# Binder substitutions across the HspQ interface

The target is heat shock protein HspQ; the sequence shown may be one domain of it.

Target sequence: MAPTARFYIGQIVYHRRLAYRGVVVDADPEYSGSDAWYDSVARSRPPRNEPWYRILVDGTEQETYVAERHLAPDPTGEPVRHPEVERSFRGYAEGRYQVDTH

Starting binder, 92 residues: SEDDSFLEALRQAIIRRLRSAPTPQEAVRIVMEVMELIDEDDEERLREAKDVIVAMDERLREILPRVSDASYAELIRRLVERLQDILEAARR

This is the structural model for those sequences.
């Protein structure tokens, strides 16, 4: 049974604990990082068998990898300022980024 | 235990990666990824990871004065504040 992702590529999100916002550029159905890395720090939380997302962090040049349980939809919907946004998406409209559809 | 020795070696490897990161951006990336894995409500896990958490706090404080972008500096400040909160909670 595959986990169902709650956030989509191009969605603007907010990190509930660290209070930054960003845009989703990739989603994995499960944690895809090193098992050793996960085991040495996490052990049980956040669960590795839930969705994890790659996020372009607003106002920075950072990309980060975030567990679904730490994300919420961004209530403002404002654009994200990141050097990679323009190459990652076709455009911005109505609080979200649009991906290539061909 | 023997499991503890192995996991301690992995935590020391994380610290070495953090110290040897070639750029501030890479160091911040490592910190953000490790912080995603920290369970702030699990006191035993926090104690096991204390050296990693201290190393992250120290590295970010070293980086912060060299960052000229205000938004980036604010991200780093928030990370430091969170790490300090975690360290305070773990102290008992």
């Amino acid at each position: 049974m595959a986990p169902t992702a709650r956030f989509y590529i191009g969605q603007i999100v907010y990190h509930r604990r660290l209070a930054y916002r960003g845009v989703v550029v990739d989603a994995d159905p499960e944690y895809s990082g090193s098992d050793a890395w996960y085991d040495s720090v996490a052990r049980s939380r956040p669960p590795r068998n839930e969705p994890w997302y790659r996020i372009l962090v607003d106002g920075t040049e950072q990309e980060t990898y975030v567990a679904e349980r730490h994300l919420a939809p961004d209530p403002t919907g404002e654009p994200v300022r990141h050097p990679e946004v323009e190459r990652s998406f076709r455009g911005y409209a109505e609080g979200r980024y649009q991906v290539d559809t061909h | 235990s023997e499991d503890d020795s192995f996991l301690e070696a992995l935590r020391q490897a994380i610290i070495r990666r953090l110290r040897s990161a070639p750029t501030p951006q890479e160091a911040v990336r490592i910190v953000m990824e490790v912080m995603e894995l920290i369970d702030e409500d699990d006191e035993e896990r926090l104690r096991e990871a204390k050296d990693v958490i201290v190393a992250m706090d120290e590295r970010l404080r070293e980086i912060l004065p060299r960052v000229s972008d205000a938004s980036y500096a604010e991200l780093i400040r928030r990370l430091v504040e969170r790490l300090q909160d975690i360290l305070e909670a773990a102290r008992r």

The structures and the binding results below were all computed, not measured, so read every effect on binding as a prediction.

## Around W37 and Q62

The first variant was made from the starting design, which served as the first parent. It carried two substitutions, L37H on the binder's helix 2 and L75Y on helix 4. In the parent, L37 sat against target residues W37, Y38, V41, A42 and W52, while L75 rested on Y20 and T60. Binding by the L37H/L75Y variant was predicted to trail the parent's by a wide margin, so the parent stayed. The model gave no placement worth trusting, which means no new contacts can be read for either residue. A likely factor is that histidine is more polar than leucine and suits a mostly hydrophobic, aromatic surrounding less well, but the pair doesn't show how much L75Y contributed.

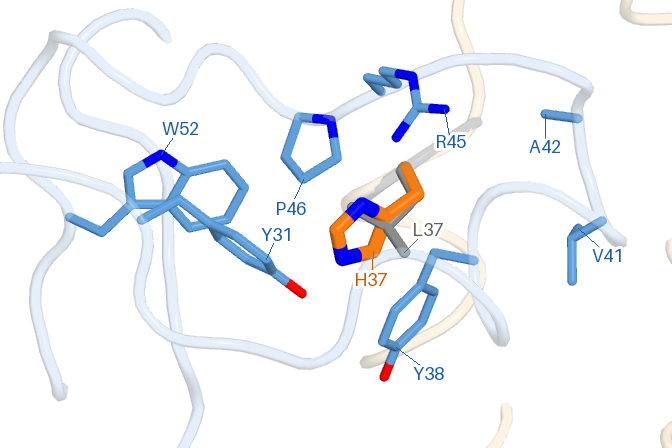
Close-up of L37H, with the old side chain in gray, the new one in orange and target residues Y31, Y38, V41, A42, R45, P46 and W52 in blue. Here and below, any dashes link polar atoms that lie close in one sampled model; the text follows the consensus of the predictions, so the two can differ.

The next variant combined L7G on helix 1 with Q25N at the start of helix 2. The parent's L7 lay against target D39, and Q25 used its backbone to hydrogen-bond with target Q62. What L7G and Q25N did, basically, was leave predicted binding about as it was, and the parent was kept. G7 made only a faint contact with target S40. N25 kept the backbone bond to Q62 and added a hydrogen bond to target E61. Elsewhere, the binder's L10 reached target W37, while R78 and R82 let go of A19 and L18. The new polar contact may have offset the lost leucine, though the two changes weren't tested apart.

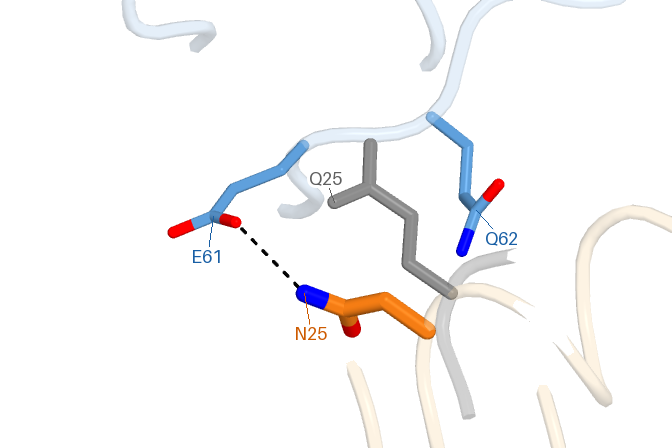
Close-up of Q25N, with target residues E61 and Q62.

## Around A19 and G59

R78N was a single substitution on helix 4. The parent's R78 hydrogen-bonded through its side chain to the backbone of target A19 and also lay against that residue. Versus the parent, the R78N variant was predicted to be the stronger binder, by a clear but not large step, and it became the new parent. N78 kept the hydrogen bond to A19's backbone without the extra packing. Other contacts moved too: the binder's Y72 picked up a hydrogen bond and packing with target E61, and the binder's R45 reached V41, while V28 lost Q62 and L75 lost T60. One inference is that a shorter, uncharged side chain was enough for this spot, since the polar bond survived.

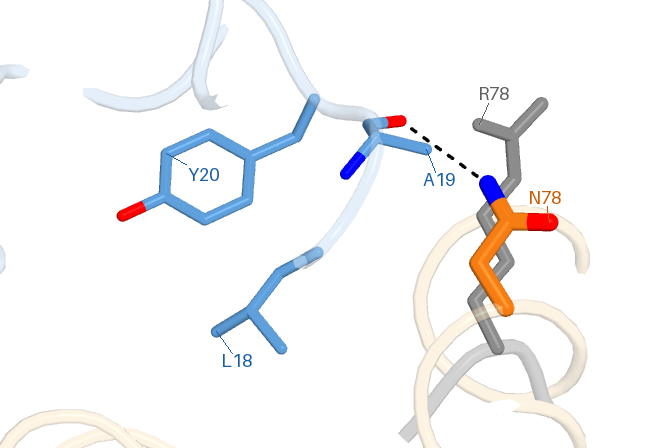
Close-up of R78N, with target residues L18, A19 and Y20.

I63V changed a residue on helix 3 that had no lasting contact with the target. Set against the parent, the I63V variant had predicted binding that could not be told apart from it, and the substitution was not carried forward. V63 didn't touch the target either. A few contacts shifted at a distance: the binder's R17 met target W37, M32 met Q62, and the binder's R45 lost V41. Isoleucine and valine are close in size and equally nonpolar, so a small effect away from the interface is unsurprising.

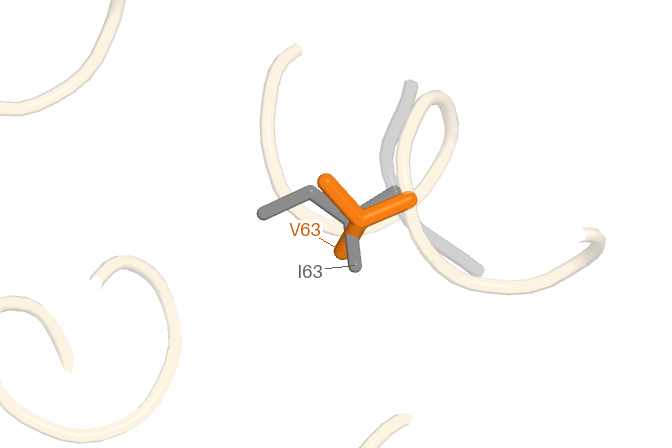
Close-up of I63V, where no target residue is close enough to be drawn.

Another variant paired R29Y on helix 2 with S71G at the start of helix 4. The parent's R29 only grazed target Q62. S71 did more, sitting against target G59 and hydrogen-bonding to target R81. The effect of R29Y plus S71G on predicted binding was negative, plainly so, and the parent stayed in place. Y29 still only brushed the target, now at Q62 and E63, and G71 was left with weak contact to G59 and T60. The binder's V28 and L75 recovered Q62 and T60, but E40 lost a salt bridge with target R17, and Y72 lost its contacts with E61. Glycine has no side chain to bond with R81, which probably counted against S71G, although R29Y could also have played a part.

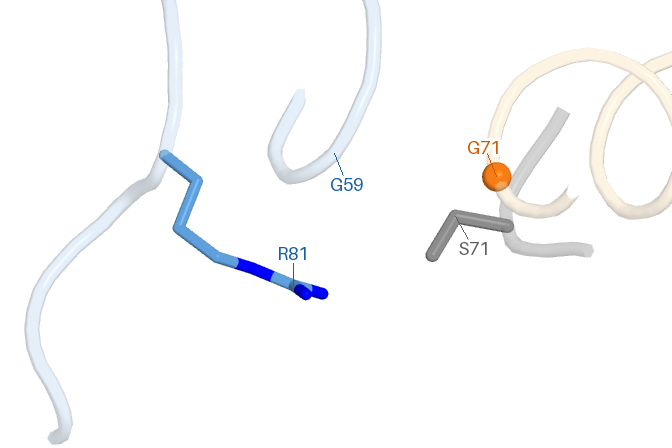
Close-up of S71G, with target residues G59 and R81.

## Helix 1, L18 and the aromatic residues

L7E and L79K came together, one on helix 1 and the other on helix 4. In the parent, L7 covered parts of target D39 and S40, and L79 lay against target L18. Binding by the L7E/L79K variant was predicted to fall far behind the parent's, and the parent was retained. With no reliable placement in the model, there are no new contacts to describe. Both changes put charge where a hydrophobic side chain had been, and E7 would bring a negative charge towards the acidic D39. That is a reasonable suspicion for the loss, but it can't be assigned to one of the two.

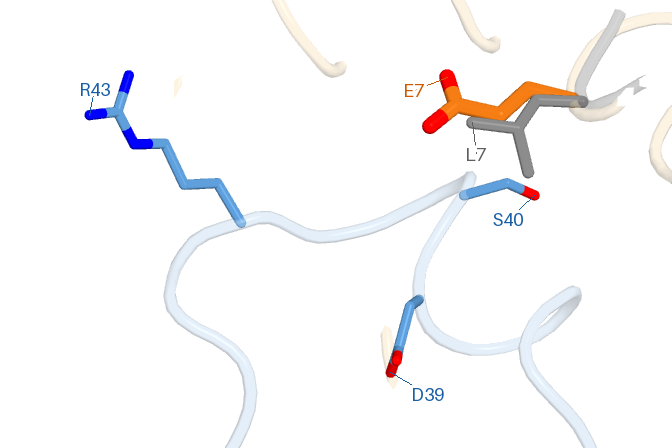
Close-up of L7E, with target residues D39, S40 and R43.

L10V on helix 1 was tried with E33F on helix 2. The parent's L10 touched target A36 and S40, while its E33 had no lasting target contact. What L10V and E33F did, basically, was improve predicted binding, again by a clear step, and both were carried into the new parent. V10 kept A36 and S40 and added W37. F33 now lay among target Y31, W37 and Y65. The binder's R11, R17 and V28 also gained packing with S40, W37 and Q62 respectively, while M35 lost L18, E40 lost its salt bridge with target R17, and the binder's R45 lost packing with target R43. An aromatic residue among three aromatic residues is a natural fit, so F33 is a plausible contributor, though V10 could share the credit.

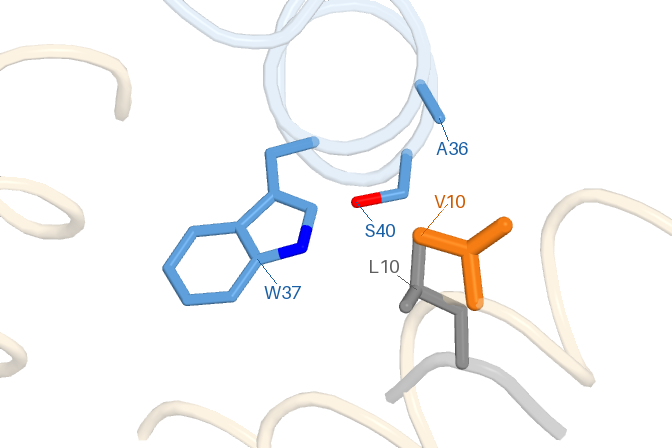
Close-up of L10V, with target residues A36, W37 and S40.

Three substitutions made up the next variant: A13E on helix 1, I38L in the loop after helix 2, and R82H on helix 4. A13 had no lasting target contact, I38 rested on target V41, and R82 rested on target L18. Versus the parent, the A13E/I38L/R82H variant was predicted to be the stronger binder by a clear step, and all three substitutions went forward. Their direct contacts hardly changed: E13 still had none, L38 stayed on V41 and H82 on L18. Around them, M35 formed a backbone hydrogen bond to target R17, the binder's E40 regained its salt bridge with that same arginine, and the binder's D39 met A42. Histidine usually carries less positive charge than arginine, which may suit a site near target R17, but the contacts don't settle which substitution mattered.

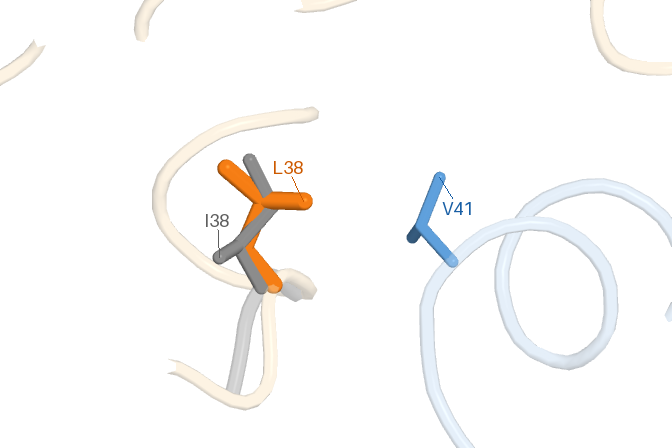
Close-up of I38L, with target residue V41.

## Around S40 and R43

R29Y returned in a variant that also carried R45Y on helix 3 and L79Y on helix 4. The parent's R29 only skimmed target Q62 and E63. Its R45 was busier, with side-chain hydrogen bonds to the backbones of target D39 and A42 and packing against V41, A42 and R43, despite sharing a positive charge with R43. L79 lay on target L18. Set against the parent, the R29Y/R45Y/L79Y variant was predicted to bind far less well, and the parent was kept. Y29 now contacted Y38, E63 and T64, and Y79 touched both L18 and Y20, yet Y45 was left with only target R45. L75 gained V57, while F6, L7 and V10 lost contacts with A36 or D39. The lost hydrogen bonds at position 45 are a likely cost, but three changes at once leave the blame open.

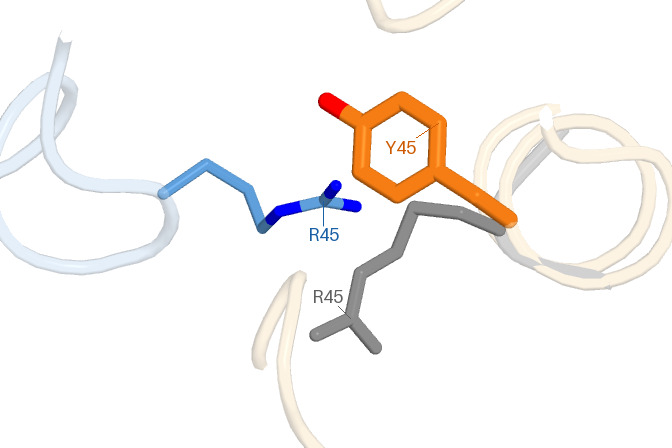
Close-up of R45Y, with the old binder laid onto the new pose and target residue R45 drawn.

R11N on helix 1 was combined with E44M on helix 3. The parent's R11 packed against target S40 and hydrogen-bonded through its side chain to S40's backbone, and E44 formed a salt bridge with target R43. The effect of R11N plus E44M on predicted binding was strongly negative, and neither was adopted. N11 only just reached S40, and M44 had no lasting contact. The binder's E48 took up a salt bridge with R43, but D42 lost one, and L7 lost D39. Asparagine is shorter than arginine and methionine can't form a salt bridge, so either loss could have contributed.

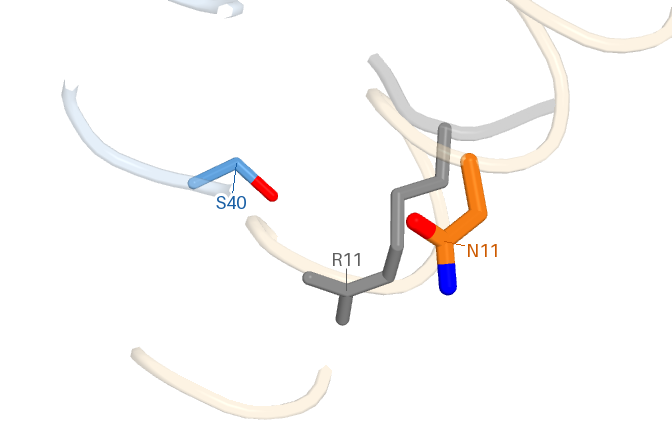
Close-up of R11N, with target residue S40.

R11E then tested position 11 alone, replacing the same arginine with its hydrogen bond and packing at target S40. Binding by the R11E variant was predicted to trail the parent's by a wide margin, and R11 stayed. E11 made only slight contact with S40 and had no hydrogen bond there. L7 and R29 gained backbone hydrogen bonds to S40 and Q62, but F6 lost A36, and D42 lost its salt bridge with target R43. Losing the arginine's bond to S40 is the simplest explanation, and it agrees with the R11N result.

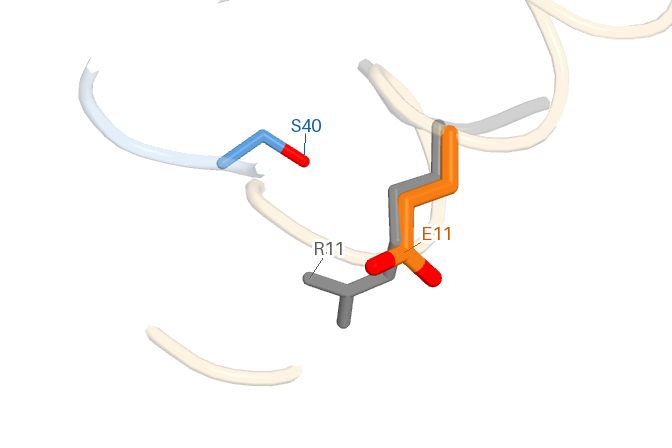
Close-up of R11E, with target residue S40.

L7P was another single substitution on helix 1. The parent's L7 covered target D39 and S40. What L7P did, basically, was cut predicted binding sharply, so it was dropped. P7 had only a trace of contact with S40. The binder's F6 moved from A36 to S40 and V41, and V10 lost both A36 and W37. Missing leucine contacts alone may not be the whole story, since L7G in the earlier pair left predicted binding about level. Proline fits poorly within most helices, so a disturbed helix 1 is a reasonable inference.

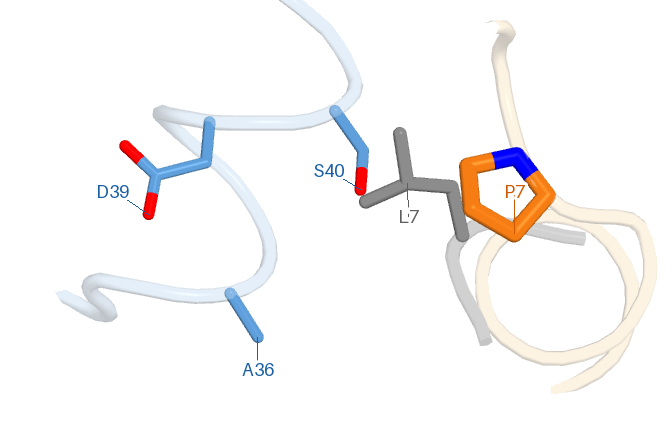
Close-up of L7P, with target residues A36, D39 and S40.

## Around H15, W52 and H70

Three neighbors changed in the next variant: E36D and L37A on helix 2, and L38F in the following loop. The parent's E36 hydrogen-bonded to target H15, H70 and the backbone of A67, and packed against W52, V66 and H70. L37 touched Y31, W37, Y38, V41 and W52, and L38 touched V41. Versus the parent, the E36D/L37A/L38F variant was predicted to be much the weaker binder, and none of the three was kept. The whole binder shifted on the target. D36 held only the hydrogen bond to H15, with packing on V66 and H70. A37 made a backbone hydrogen bond to target R45 and packed there, while F38 hardly met that residue. Aspartate is shorter than glutamate and alanine smaller than leucine, so lost reach and lost hydrophobic cover probably both mattered, in unknown shares.

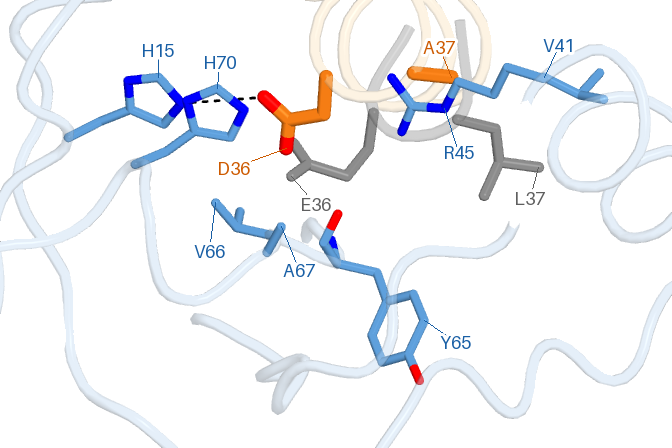
Close-up of E36D and L37A, with target residues H15, V41, R45, Y65, V66, A67 and H70.

L37R, D69W and Y72L were tried together, the first on helix 2, the second in the loop before helix 4 and the third on helix 4. L37 had the five contacts just described, D69 merely approached target G59, and Y72 packed on T60 and Q62 with a hydrogen bond to Q62. Set against the parent, the L37R/D69W/Y72L variant was predicted to be far inferior, and the parent stood. Its placement was too uncertain for contacts to be read. A positive charge replacing leucine beside W37 and W52 is a likely problem, though the other two changes can't be cleared.

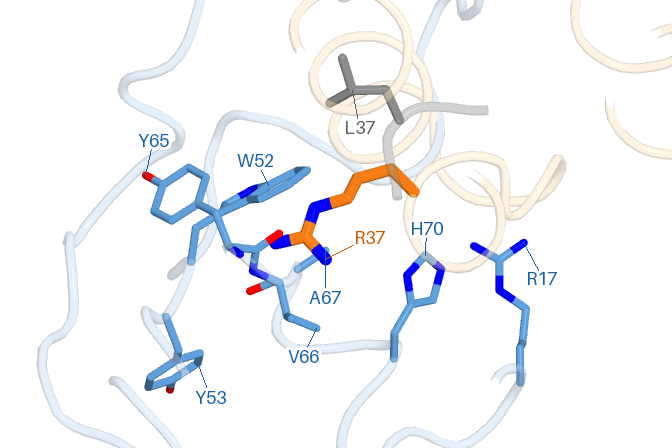
Close-up of L37R, with the variant laid onto the earlier design's pose and target residues R17, W52, Y53, Y65, V66, A67 and H70 drawn.

## From D39 to R48

L7G came back, this time with R45L on helix 3. The parent's L7 covered target D39 and S40. Its R45 hydrogen-bonded to the backbones of D39 and A42 and packed on V41, A42 and R43. The effect of L7G plus R45L on predicted binding was negative, by a plain margin, and the parent remained. G7 was barely in reach of S40. L45 kept all three packing contacts but neither hydrogen bond. Around target R43, E48 gained a salt bridge while D42 and E44 lost theirs. Leucine can't replace arginine's hydrogen bonds, which may explain part of the drop.

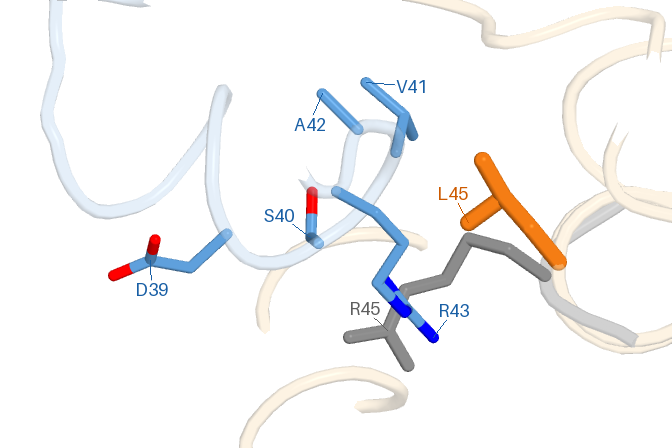
Close-up of R45L, with target residues D39, S40, V41, A42 and R43.

R45F was paired with H82R, which restored the starting arginine on helix 4. The parent's R45 had the contacts just given, and H82 rested on target L18. Binding by the R45F/H82R variant was predicted to fall well short of the parent's, and both changes were discarded. F45 packed on S40, V41, A42 and R43 without the hydrogen bonds. R82 lost L18 and sat near target R17, another positive charge. E44 also lost its salt bridge with R43. Missing polar bonds at one site and charge repulsion at the other are both plausible causes.

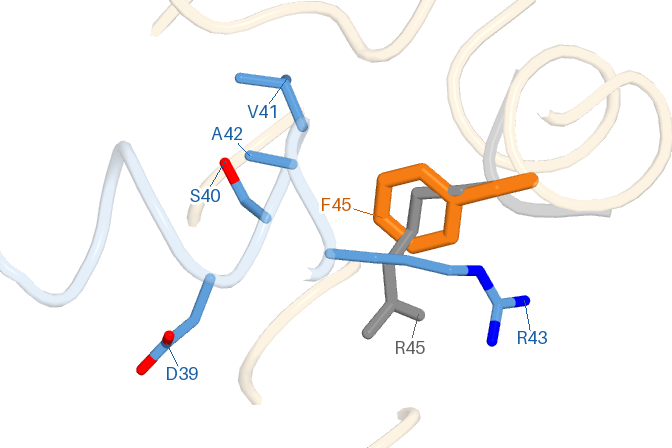
Close-up of R45F, with target residues D39, S40, V41, A42 and R43.

Next came F33L, Y72L and H82R. The parent's F33 lay among target Y31, W37 and Y65, Y72 packed on T60 and Q62 and hydrogen-bonded to Q62, and H82 sat on L18. What F33L, Y72L and H82R did, basically, was lower predicted binding, plainly though not drastically, and the parent was kept. L33 retained only W37, and L72 scarcely reached Q62. R82 stayed on L18 but again lay near target R17. M35 also lost its backbone hydrogen bond to R17. Leucine offers neither phenylalanine's aromatic ring nor tyrosine's hydroxyl, so both leucines may have cost something.

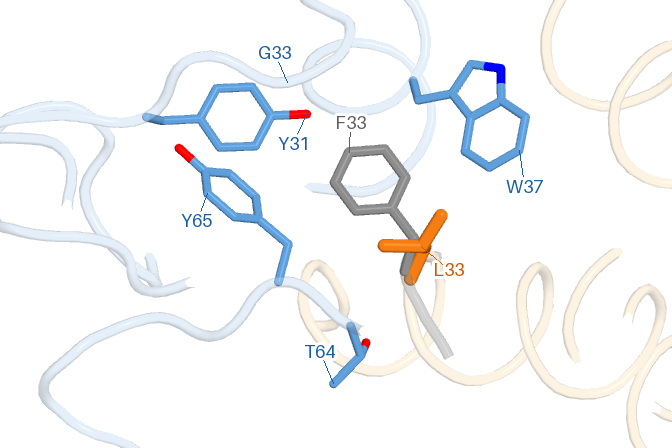
Close-up of F33L, with target residues Y31, G33, W37, T64 and Y65.

D39Y, in the loop after helix 2, was combined with R45M on helix 3. The parent's D39 formed a salt bridge with target R45 and also packed on A42, while the binder's R45 held the backbones of target D39 and A42. Versus the parent, the D39Y/R45M variant was predicted to be much the weaker binder, and it was not adopted. The binder shifted on the target. Y39 hydrogen-bonded to the backbone of target R48 and packed on R48 and R69, while M45 touched only target R45. L7 and V10 moved towards S44, and L7 lost D39 and S40. Neither tyrosine nor methionine normally carries the charge it replaced, so losing the polar contacts is a fair, if shared, explanation.

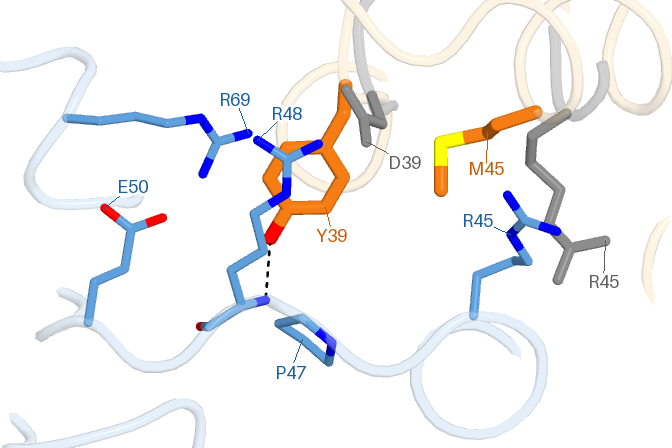
Close-up of D39Y and R45M, with the old binder laid onto the new pose and target residues R45, P47, R48, E50 and R69 drawn.

## The best design as a whole

The best design was the parent carrying L10V, A13E, E33F, I38L, R78N and R82H. It was predicted to bind far better than the starting design, and its interface was modeled with confidence.

Final binder sequence: SEDDSFLEAVRQEIIRRLRSAPTPQEAVRIVMFVMELLDEDDEERLREAKDVIVAMDERLREILPRVSDASYAELIRNLVEHLQDILEAARR

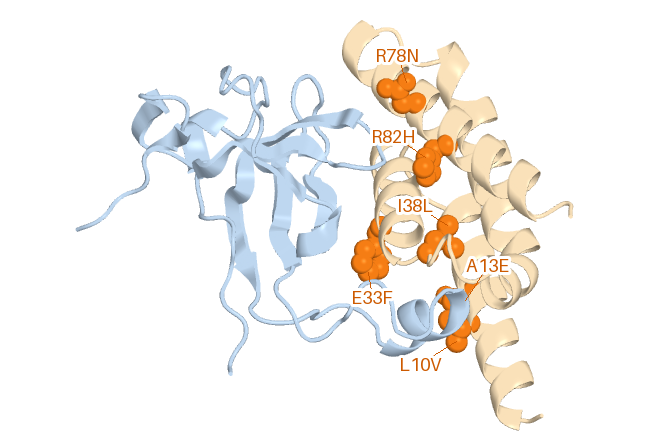
The whole final complex, with the target in pale blue, the binder in pale orange and the side chains that differ from the start as orange spheres.

## What this target wants from a binder

The predictions favor a hydrophobic helix 2 against the target's aromatic residues. Position 37 should stay leucine: histidine, alanine and arginine all came with large predicted losses, though always beside other changes. Phenylalanine looks good at 33, near Y31, W37 and Y65. Glutamate at 36 is worth keeping for H15, H70 and the backbone of A67, although aspartate was never tested there alone.

On helix 1, keep arginine at 11 to hold S40; R11E lost heavily on its own. Position 7 seems to tolerate glycine in some settings, but proline was predicted to be very costly, and glutamate is best avoided beside D39. Valine at 10 was part of a favorable pair.

Around D39 to R45, the predictions favor arginine at binder position 45 and aspartate at 39. Tyrosine, leucine, phenylalanine and methionine at 45 all accompanied losses, even where packing survived, which suggests that hydrophobic contact alone isn't enough. Acidic residues at 42 and 44 also suit target R43.

On helix 4, asparagine at 78 has the clearest support, having been tested alone. Serine at 71 and tyrosine at 72 offer useful polar contacts, and leucine at 79 suits L18. Histidine at 82 looks preferable to arginine near target R17, but that rests on combined changes. Position 63, away from the target, seems to matter little between isoleucine and valine.